# Side-chain substitutions in a minibinder against a Microcystis transposase-family protein

The starting design is a 63-residue helical minibinder, modelled against the transposase IS204/IS1001/IS1096/IS1165 zinc-finger domain-containing protein from Microcystis. Its first two helices lie mainly on the target's strands. All structures here are computed, so every effect on binding is a prediction rather than a measurement.

Target sequence: MDWHLDRLLKLPDMTVVKVQEIEGLIFLSLESLKEGIICPHCGNYTEDVHQRREVLVRDLSICGGGVYLKVPRRQFICSECGRYTTEELEGMVFKRHHTERYEEYVYGRVVATTVKQVSREEQLKEDEIQAIFEAVSEEKNQKN

Starting design: QEEELDEDQKEWQKEEKEGYYVPPKKNAKNEEEQEKAEILAMLKWIQKYSGIKFSESLLKKLQ

Structure prediction before any mutation:
């Protein structure tokens, strides 16, 4: 647990347990502060982890270095109803492997420049930058 | 023998097949080699997913 990094990271219910710098990239390994979940199907609490995987998620840069979070994602089984539930983690877009705040940042950069320029800045493929822009644009339009 | 998966289990298996990051098998006997294998797996995934390319000398050193 790294109290200082946890405050800077501002990810709810997560703590940084390892920091690595490799080729200018910063990797933050996270662990959950929660032992279990409330089963959304029956309302009972479960701590029974059926499966666990680690996922890599791109986040905002720190001191000019690109950041990847190594995030645990757990699938629980409810002993009362027998159903499986994968925990939901606030601020994550697992489908695109980014945090929400990173995608908001990318969106703003695309508005100020171009998809091609942001692709060079972020070292992501243009198709991925375009997908982020479209997804965030859709969210903003529905709010209006 | 047929076992019906619930919706969450089906989604979990779909994510597994779609090429999410897969850490290497744990090796409790050699922490240094485990660390190198984990780093290599992360870098290869990033290289496949993004436009970032790491030097071949770095990748070879981690093997």
């Amino acid at each position: 647990m790294d109290w200082h990094l946890d405050r800077l990271l501002k990810l709810p219910d997560m703590t940084v347990v390892k920091v690595q710098e490799i080729e200018g990239l910063i990797f933050l390994s996270l662990e959950s502060l929660k032992e279990g979940i409330i089963c959304p199907h029956c309302g009972n609490y479960t701590e029974d982890v059926h499966q666990r995987r680690e996922v890599l998620v791109r986040d905002l840069s720190i001191c000019g270095g690109g950041v990847y979070l190594k995030v645990p994602r757990r699938q629980f089984i409810c002993s009362e109803c027998g159903r499986y539930t994968t925990e939901e983690l606030e601020g994550m877009v697992f489908k695109r492997h980014h945090t929400e705040r990173y995608e908001e940042y990318v969106y703003g950069r695309v508005v100020a420049t171009t998809v091609k320029q942001v692709s060079r800045e972020e070292q992501l493929k243009e198709d991925e930058i375009q997908a982020i822009f479209e997804a965030v644009s859709e969210e903003k339009n529905q709010k209006n | 023998q047929e076992e019906e998966l619930d919706e969450d289990q089906k989604e979990w298996q779909k994510e597994e097949k779609e090429g999410y990051y897969v850490p290497p098998k744990k090796n409790a006997k050699n922490e240094e080699e485990q660390e190198k294998a984990e780093i290599l797996a992360m870098l290869k995934w990033i290289q496949k997913y993004s436009g970032i390319k790491f030097s071949e000398s770095l990748l070879k050193k981690l093997q």

On binder helix 1, Trp12 sits among target Gln51, Arg53, Arg73, Gln75 and their neighbours, flanked by polar contacts from binder Asp8, Gln9 and Glu15. Helix 2 lays Ile39, Met42, Leu43, Trp45 and Ile46 across a largely hydrophobic patch that includes target Ile22, Phe27, Leu56 and Tyr68. The following loop reaches target Glu23 and Gln123.

Each candidate is made from, and compared with, the parent sequence, meaning the best design so far.

## Isoleucine 46 to valine

With Val46, predicted binding is stronger, and this candidate becomes the parent sequence. Valine keeps isoleucine's packing against target Phe27 and Tyr68, while binder Trp45 gains contact with that tyrosine. The smaller, still branched side chain may let the helix settle more snugly.

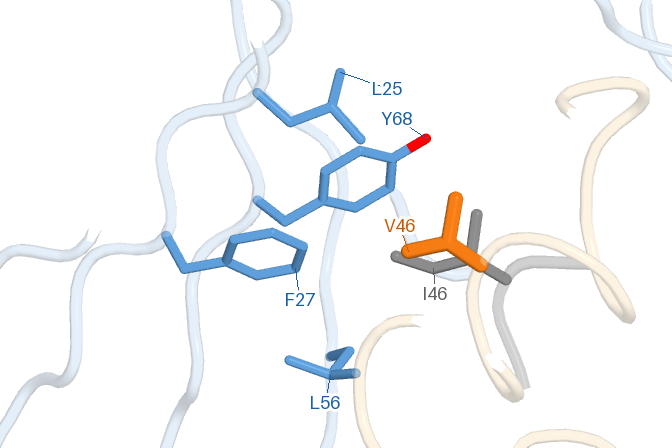
Isoleucine 46 (gray) to valine (orange), with target Leu25, Phe27, Leu56 and Tyr68 in blue. In every panel, a dashed line is a polar contact in that particular model; only those that persist from model to model count as bonds in the text.

## Glutamate 4 to glycine, glutamate 16 to glutamine, isoleucine 52 to arginine

Gly4, Gln16 and Arg52 together leave predicted binding essentially unchanged and are not kept. Positions 4 and 16 lose salt bridges to target Arg83 and Arg53, respectively. Binder Arg52 adds hydrogen bonds to target Gln123 and the Glu23 backbone, but binder Gly51 loses its backbone bond. Gains and losses may cancel.

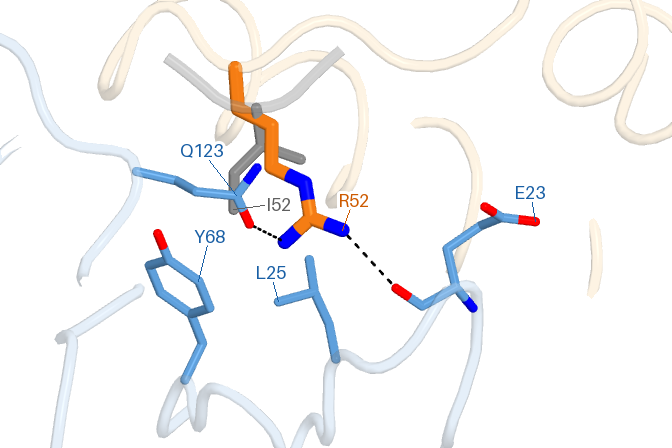
Isoleucine 52 to arginine, with target Glu23, Leu25, Tyr68 and Gln123.

## Glutamine 9 to arginine

Arg9 makes no appreciable difference to the modelled interaction, so the parent sequence stands. Arginine still rests on target Tyr84 but lacks glutamine's hydrogen bond to target Gln75, suggesting that this bond is dispensable.

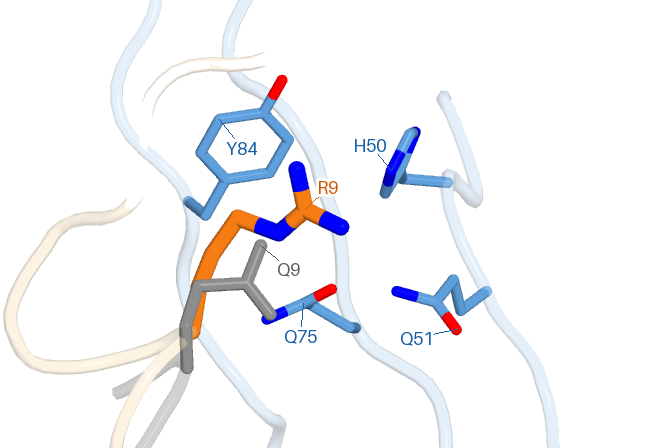
Glutamine 9 to arginine, with target Gln51, Gln75 and Tyr84.

## Leucine 5 to serine

Predicted binding is about the same with Ser5, and leucine stays. Leucine lies against target Arg83 and Tyr84, whereas serine reaches only the arginine. Hydrophobic bulk appears to add little here.

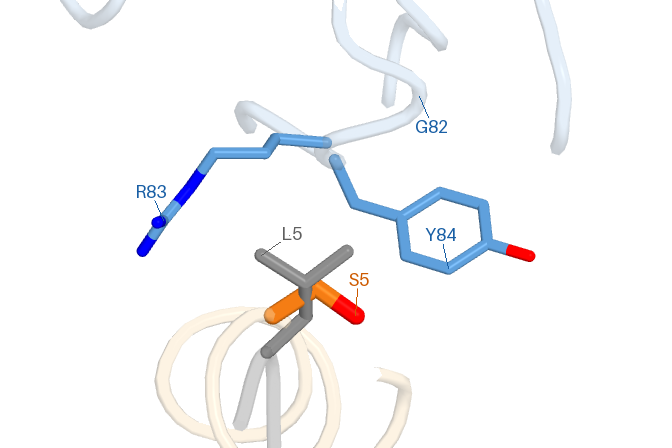
Leucine 5 to serine, with target Gly82, Arg83 and Tyr84.

## Leucine 58 to isoleucine

The modelled interface holds steady with Ile58, which is not adopted. Both isomers touch target Glu23 from helix 3, so the position of the branch seems unimportant.

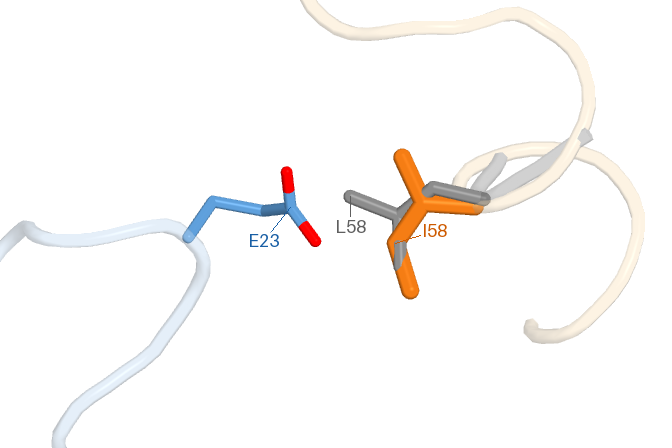
Leucine 58 to isoleucine, beside target Glu23.

## Glutamate 16 to alanine, glutamate 38 to valine, valine 46 to alanine

Combining Ala16, Val38 and Ala46 reduces predicted binding, and the candidate is dropped. Ala16 cannot form the salt bridge to target Arg53, and binder Val38 only grazes target Lys70. Position 46 loses target Phe27 and most of its contact with target Tyr68, while binder Tyr21 and Ile39 also lose packing. Poorer hydrophobic coverage is a plausible cause, although no substitution is isolated.

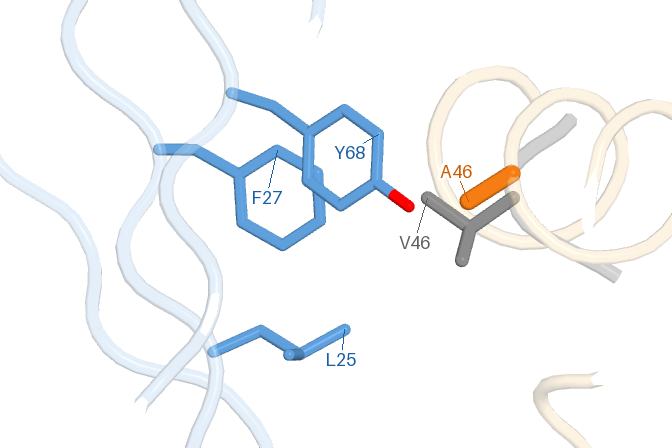
Valine 46 to alanine, with target Leu25, Phe27 and Tyr68.

## Glycine 51 to lysine

The modelled interaction gets stronger with Lys51, which is carried forward. This loop residue keeps glycine's backbone hydrogen bond to target Gln123, adds a hydrogen bond to target Ser119, and lies along target Gln123, Leu124 and Lys125. Binder Glu38 also gains a salt bridge to target Lys70. The benefit may owe more to replacing a flexible glycine than to lysine's particular contacts.

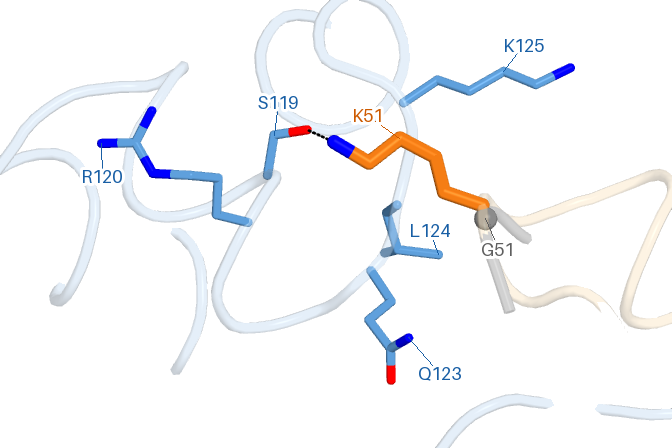
Glycine 51 to lysine, with target Ser119, Gln123, Leu124 and Lys125.

## Tyrosine 20 to glycine, serine 50 to threonine, isoleucine 52 to arginine

With Gly20, Thr50 and Arg52, the modelled interface improves, and all three enter the parent sequence. Position 20 gives up its packing against target Val55, Leu56 and Lys70. Threonine settles against target Leu124, which serine only brushes. Arginine trades isoleucine's contacts with target Leu25 and Gln123 for a salt bridge to target Glu23 and a hydrogen bond to its backbone. This candidate alone cannot apportion the gain among these loop substitutions.

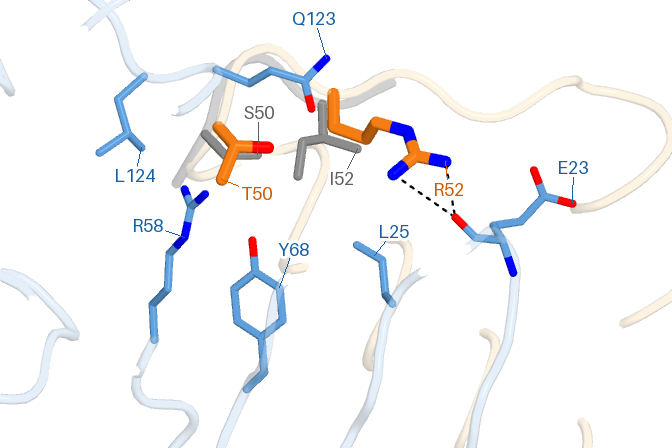
Isoleucine 52 to arginine and serine 50 to threonine, with target Glu23, Leu25, Gln123 and Leu124.

## Valine 46 to asparagine, tyrosine 49 to methionine, lysine 51 to alanine

Predicted binding is far weaker with Asn46, Met49 and Ala51, and none is kept. In the parent sequence, Val46 covers target Leu25, Phe27 and Tyr68, position 49 meets target His97, and position 51 holds the target loop around Gln123. The candidate cannot be placed reliably, so its contacts are unknown. A polar amide on the hydrophobic patch is one possible cause.

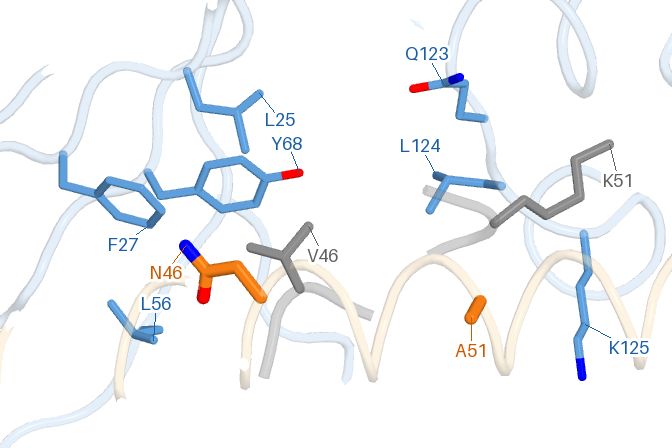
Valine 46 to asparagine and lysine 51 to alanine, overlaid on the parent's pose, with target Phe27, Tyr68 and Gln123.

## Tryptophan 12 to glutamate, methionine 42 to valine, threonine 50 to asparagine

The modelled interface deteriorates sharply with Glu12, Val42 and Asn50, so the parent sequence remains. Despite the nearby target arginines, glutamate keeps none of tryptophan's contacts, and binder Asp8 loses hydrogen bonds too. Position 42 no longer reaches target Lys70, and position 50 exchanges packing on target Leu124 for a hydrogen bond to target Tyr68. Losing the broad indole ring probably matters, though its share is not isolated.

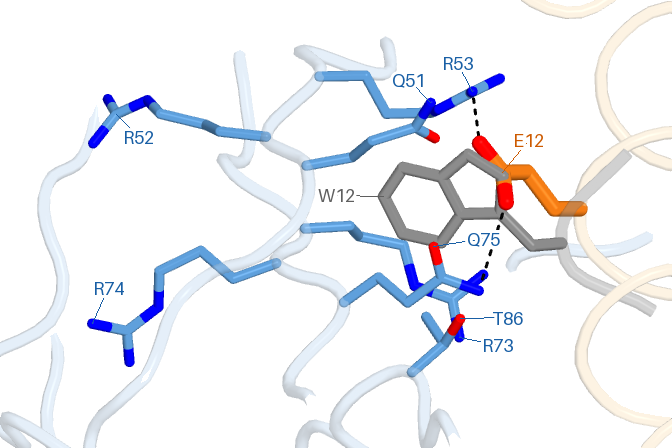
Tryptophan 12 to glutamate, with target Gln51, Arg53, Arg73 and Gln75.

## Leucine 43 to glutamate

Glu43 weakens predicted binding and is discarded. It retains leucine's contact with target Ile22 but loses target Phe27, and binder Val46 comes away from target Leu25. A carboxylate seems poorly suited to this nonpolar surface.

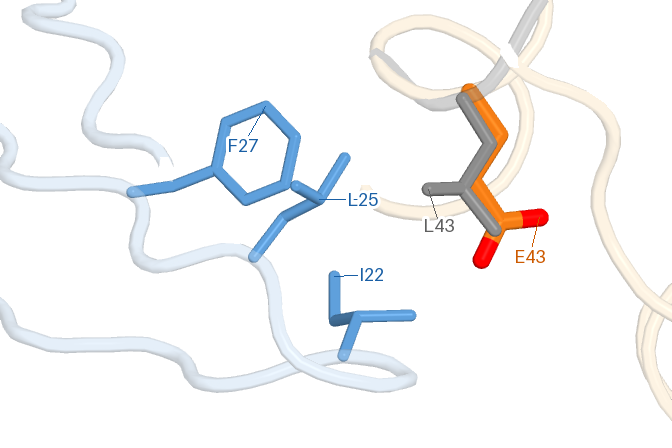
Leucine 43 to glutamate, with target Ile22, Leu25 and Phe27.

## Glutamate 16 to aspartate

The modelled interaction gets weaker with Asp16, so glutamate stays. In this parent, glutamate simply rests against target Arg53, and aspartate adds a salt bridge. That local gain does not explain the outcome. The lost hydrogen bond from the binder Glu18 backbone to target His97 may contribute, as may aspartate's lower helix propensity.

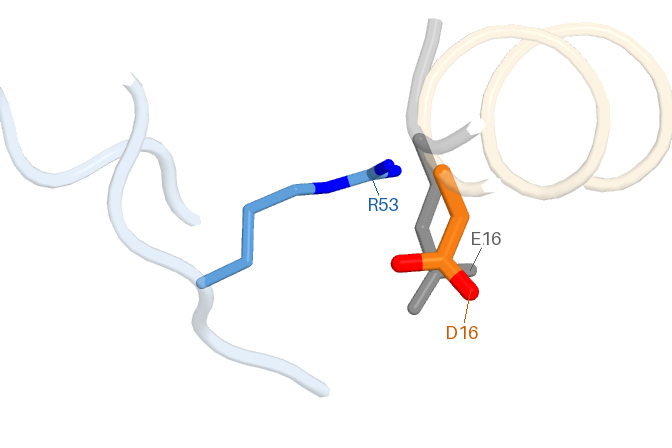
Glutamate 16 to aspartate, beside target Arg53.

## Glutamate 4 to tryptophan, glutamate 15 to glutamine, tyrosine 49 to phenylalanine

Predicted binding is effectively unchanged by Trp4, Gln15 and Phe49, which are not retained. Position 4 has no lasting contact before or after. Glutamine replaces the salt bridges to target Arg53 and Arg73 with hydrogen bonds, and phenylalanine preserves the packing against target His97. Neither the charge at 15 nor the hydroxyl at 49 appears essential.

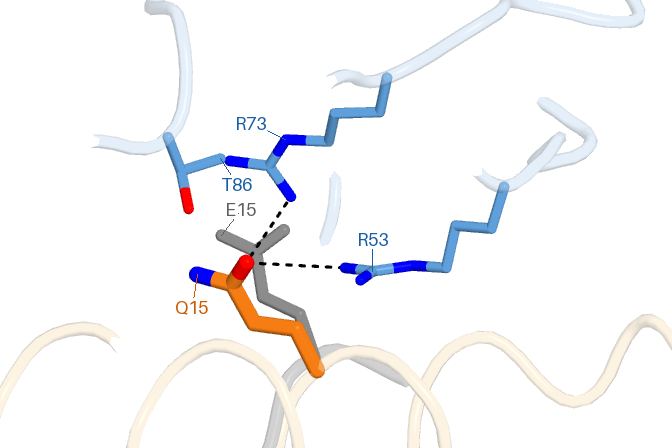
Glutamate 15 to glutamine, with target Arg53, Arg73 and Thr86.

## Lysine 51 to serine

Ser51 gives much the same predicted binding, and lysine remains. Serine loses target Ser119, Leu124 and Lys125 but keeps the backbone bond and packing with target Gln123. Lysine's length and charge therefore seem unnecessary.

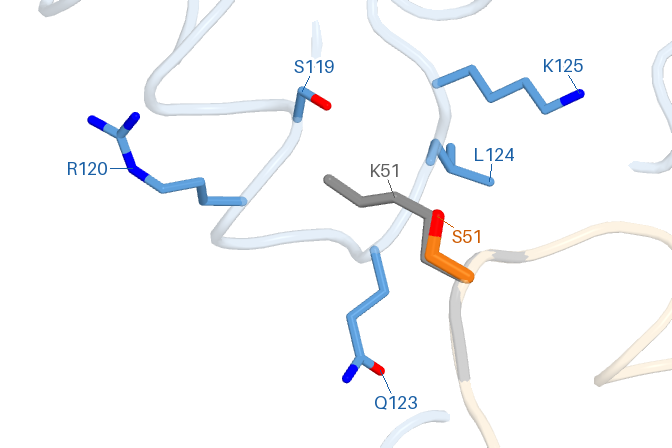
Lysine 51 to serine, with target Ser119, Gln123, Leu124 and Lys125.

## Arginine 52 to isoleucine

Restoring Ile52 leaves the modelled interaction about level, so arginine stays. Packing against target Gln123 replaces the polar bonds to target Glu23. This suggests that the earlier joint gain comes mainly from binder Gly20, Thr50 or both.

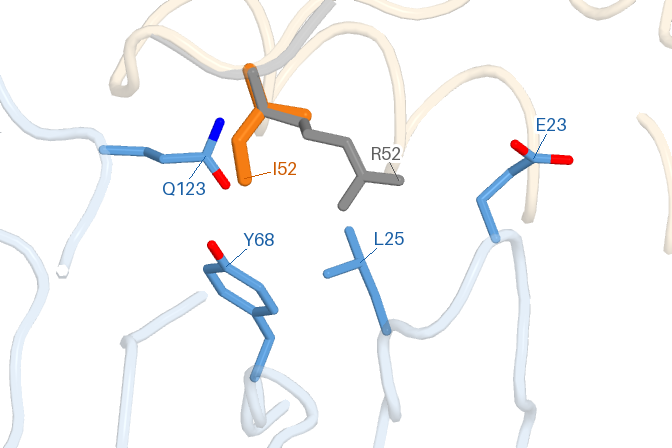
Arginine 52 to isoleucine, with target Glu23, Leu25, Tyr68 and Gln123.

## Glutamate 4 to aspartate

Asp4 has no clear effect on predicted binding and is not adopted. Neither acid engages the target steadily from this site near the binder's N terminus.

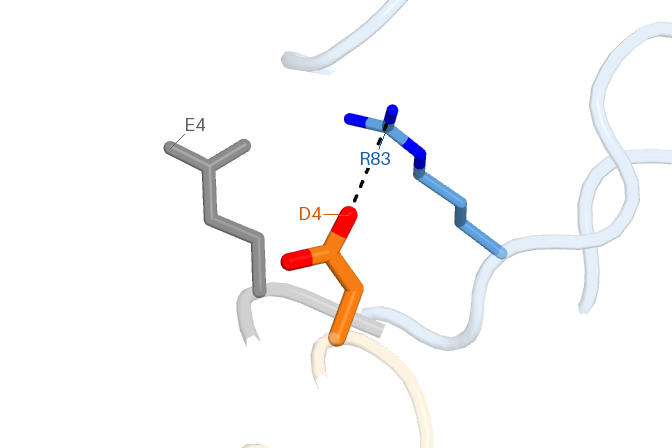
Glutamate 4 to aspartate, with target Arg83.

## Tryptophan 12 to asparagine, glutamate 16 to aspartate, leucine 43 to glycine

With Asn12, Asp16 and Gly43, predicted binding is greatly reduced, and the candidate is set aside. Asparagine hydrogen-bonds to target Arg53 and Thr86 but lacks tryptophan's extensive packing. Glycine loses target Phe27 and scarcely reaches target Ile22. Aspartate, already unfavorable alone, again pairs with target Arg53. The new polar bonds apparently cannot replace packing lost from both helices.

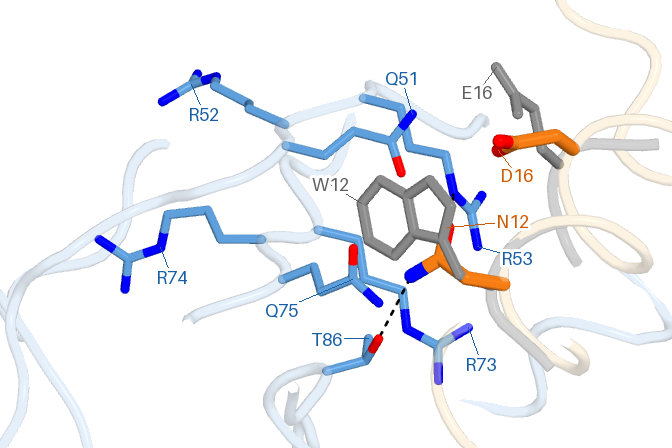
Tryptophan 12 to asparagine and glutamate 16 to aspartate, with target Gln51, Arg53, Arg73 and Thr86.

## Leucine 5 to tyrosine, glutamate 18 to glutamine, glutamate 38 to leucine

The modelled interface deteriorates with Tyr5, Gln18 and Leu38, and the parent sequence stands. Tyrosine gains contact with target Gly82 and Arg83. However, position 18 loses its backbone bond to target His97, position 38 loses a salt bridge to target Lys18, and binder Ile39 and Val46 shed packing. These losses may jointly outweigh the gain.

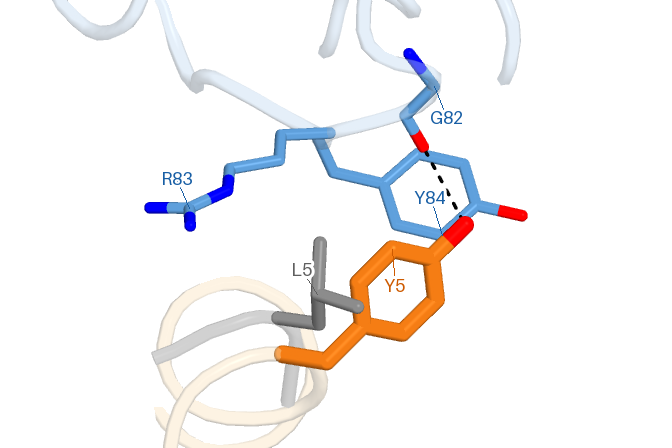
Leucine 5 to tyrosine, with target Gly82, Arg83 and Tyr84.

## The final design and what the predictions favor

The best design combines tyrosine 20 to glycine, isoleucine 46 to valine, serine 50 to threonine, glycine 51 to lysine and isoleucine 52 to arginine. Its predicted binding is far stronger than that of the starting design, and its interface is modelled with confidence.

Final design: QEEELDEDQKEWQKEEKEGGYVPPKKNAKNEEEQEKAEILAMLKWVQKYTKRKFSESLLKKLQ

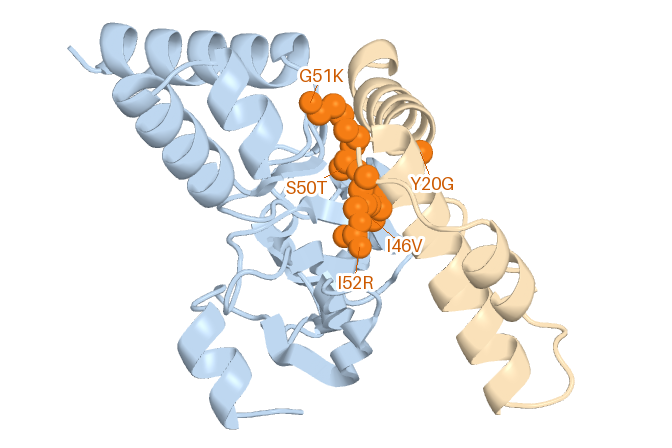
The final complex, with the target pale blue, the binder pale orange and side chains that differ from the start as orange spheres.

On binder helix 1, the predictions favor a large aromatic at 12, where tryptophan spreads over the target's arginine- and glutamine-rich strands. Hydrogen-bonding residues at 8 and 15 accompany it, and glutamate is preferred to aspartate at 16. On helix 2, they favor a hydrophobic face of Ile39, Met42, Leu43, Trp45 and Val46 over the patch around target Phe27, with single substitutions supporting Leu43 and Val46.

In the binder loops, they favor lysine or serine over glycine at 51, with the backbone bond to target Gln123 intact, and Gly20 together with Thr50. Binder positions 4, 52 and 58 appear tolerant of the residues tried.

The changes to avoid are a negative charge at 43 and, judging from combined substitutions, small or polar residues at 12, 43 or 46. In these models, added hydrogen bonds and salt bridges do not compensate for lost packing at those positions.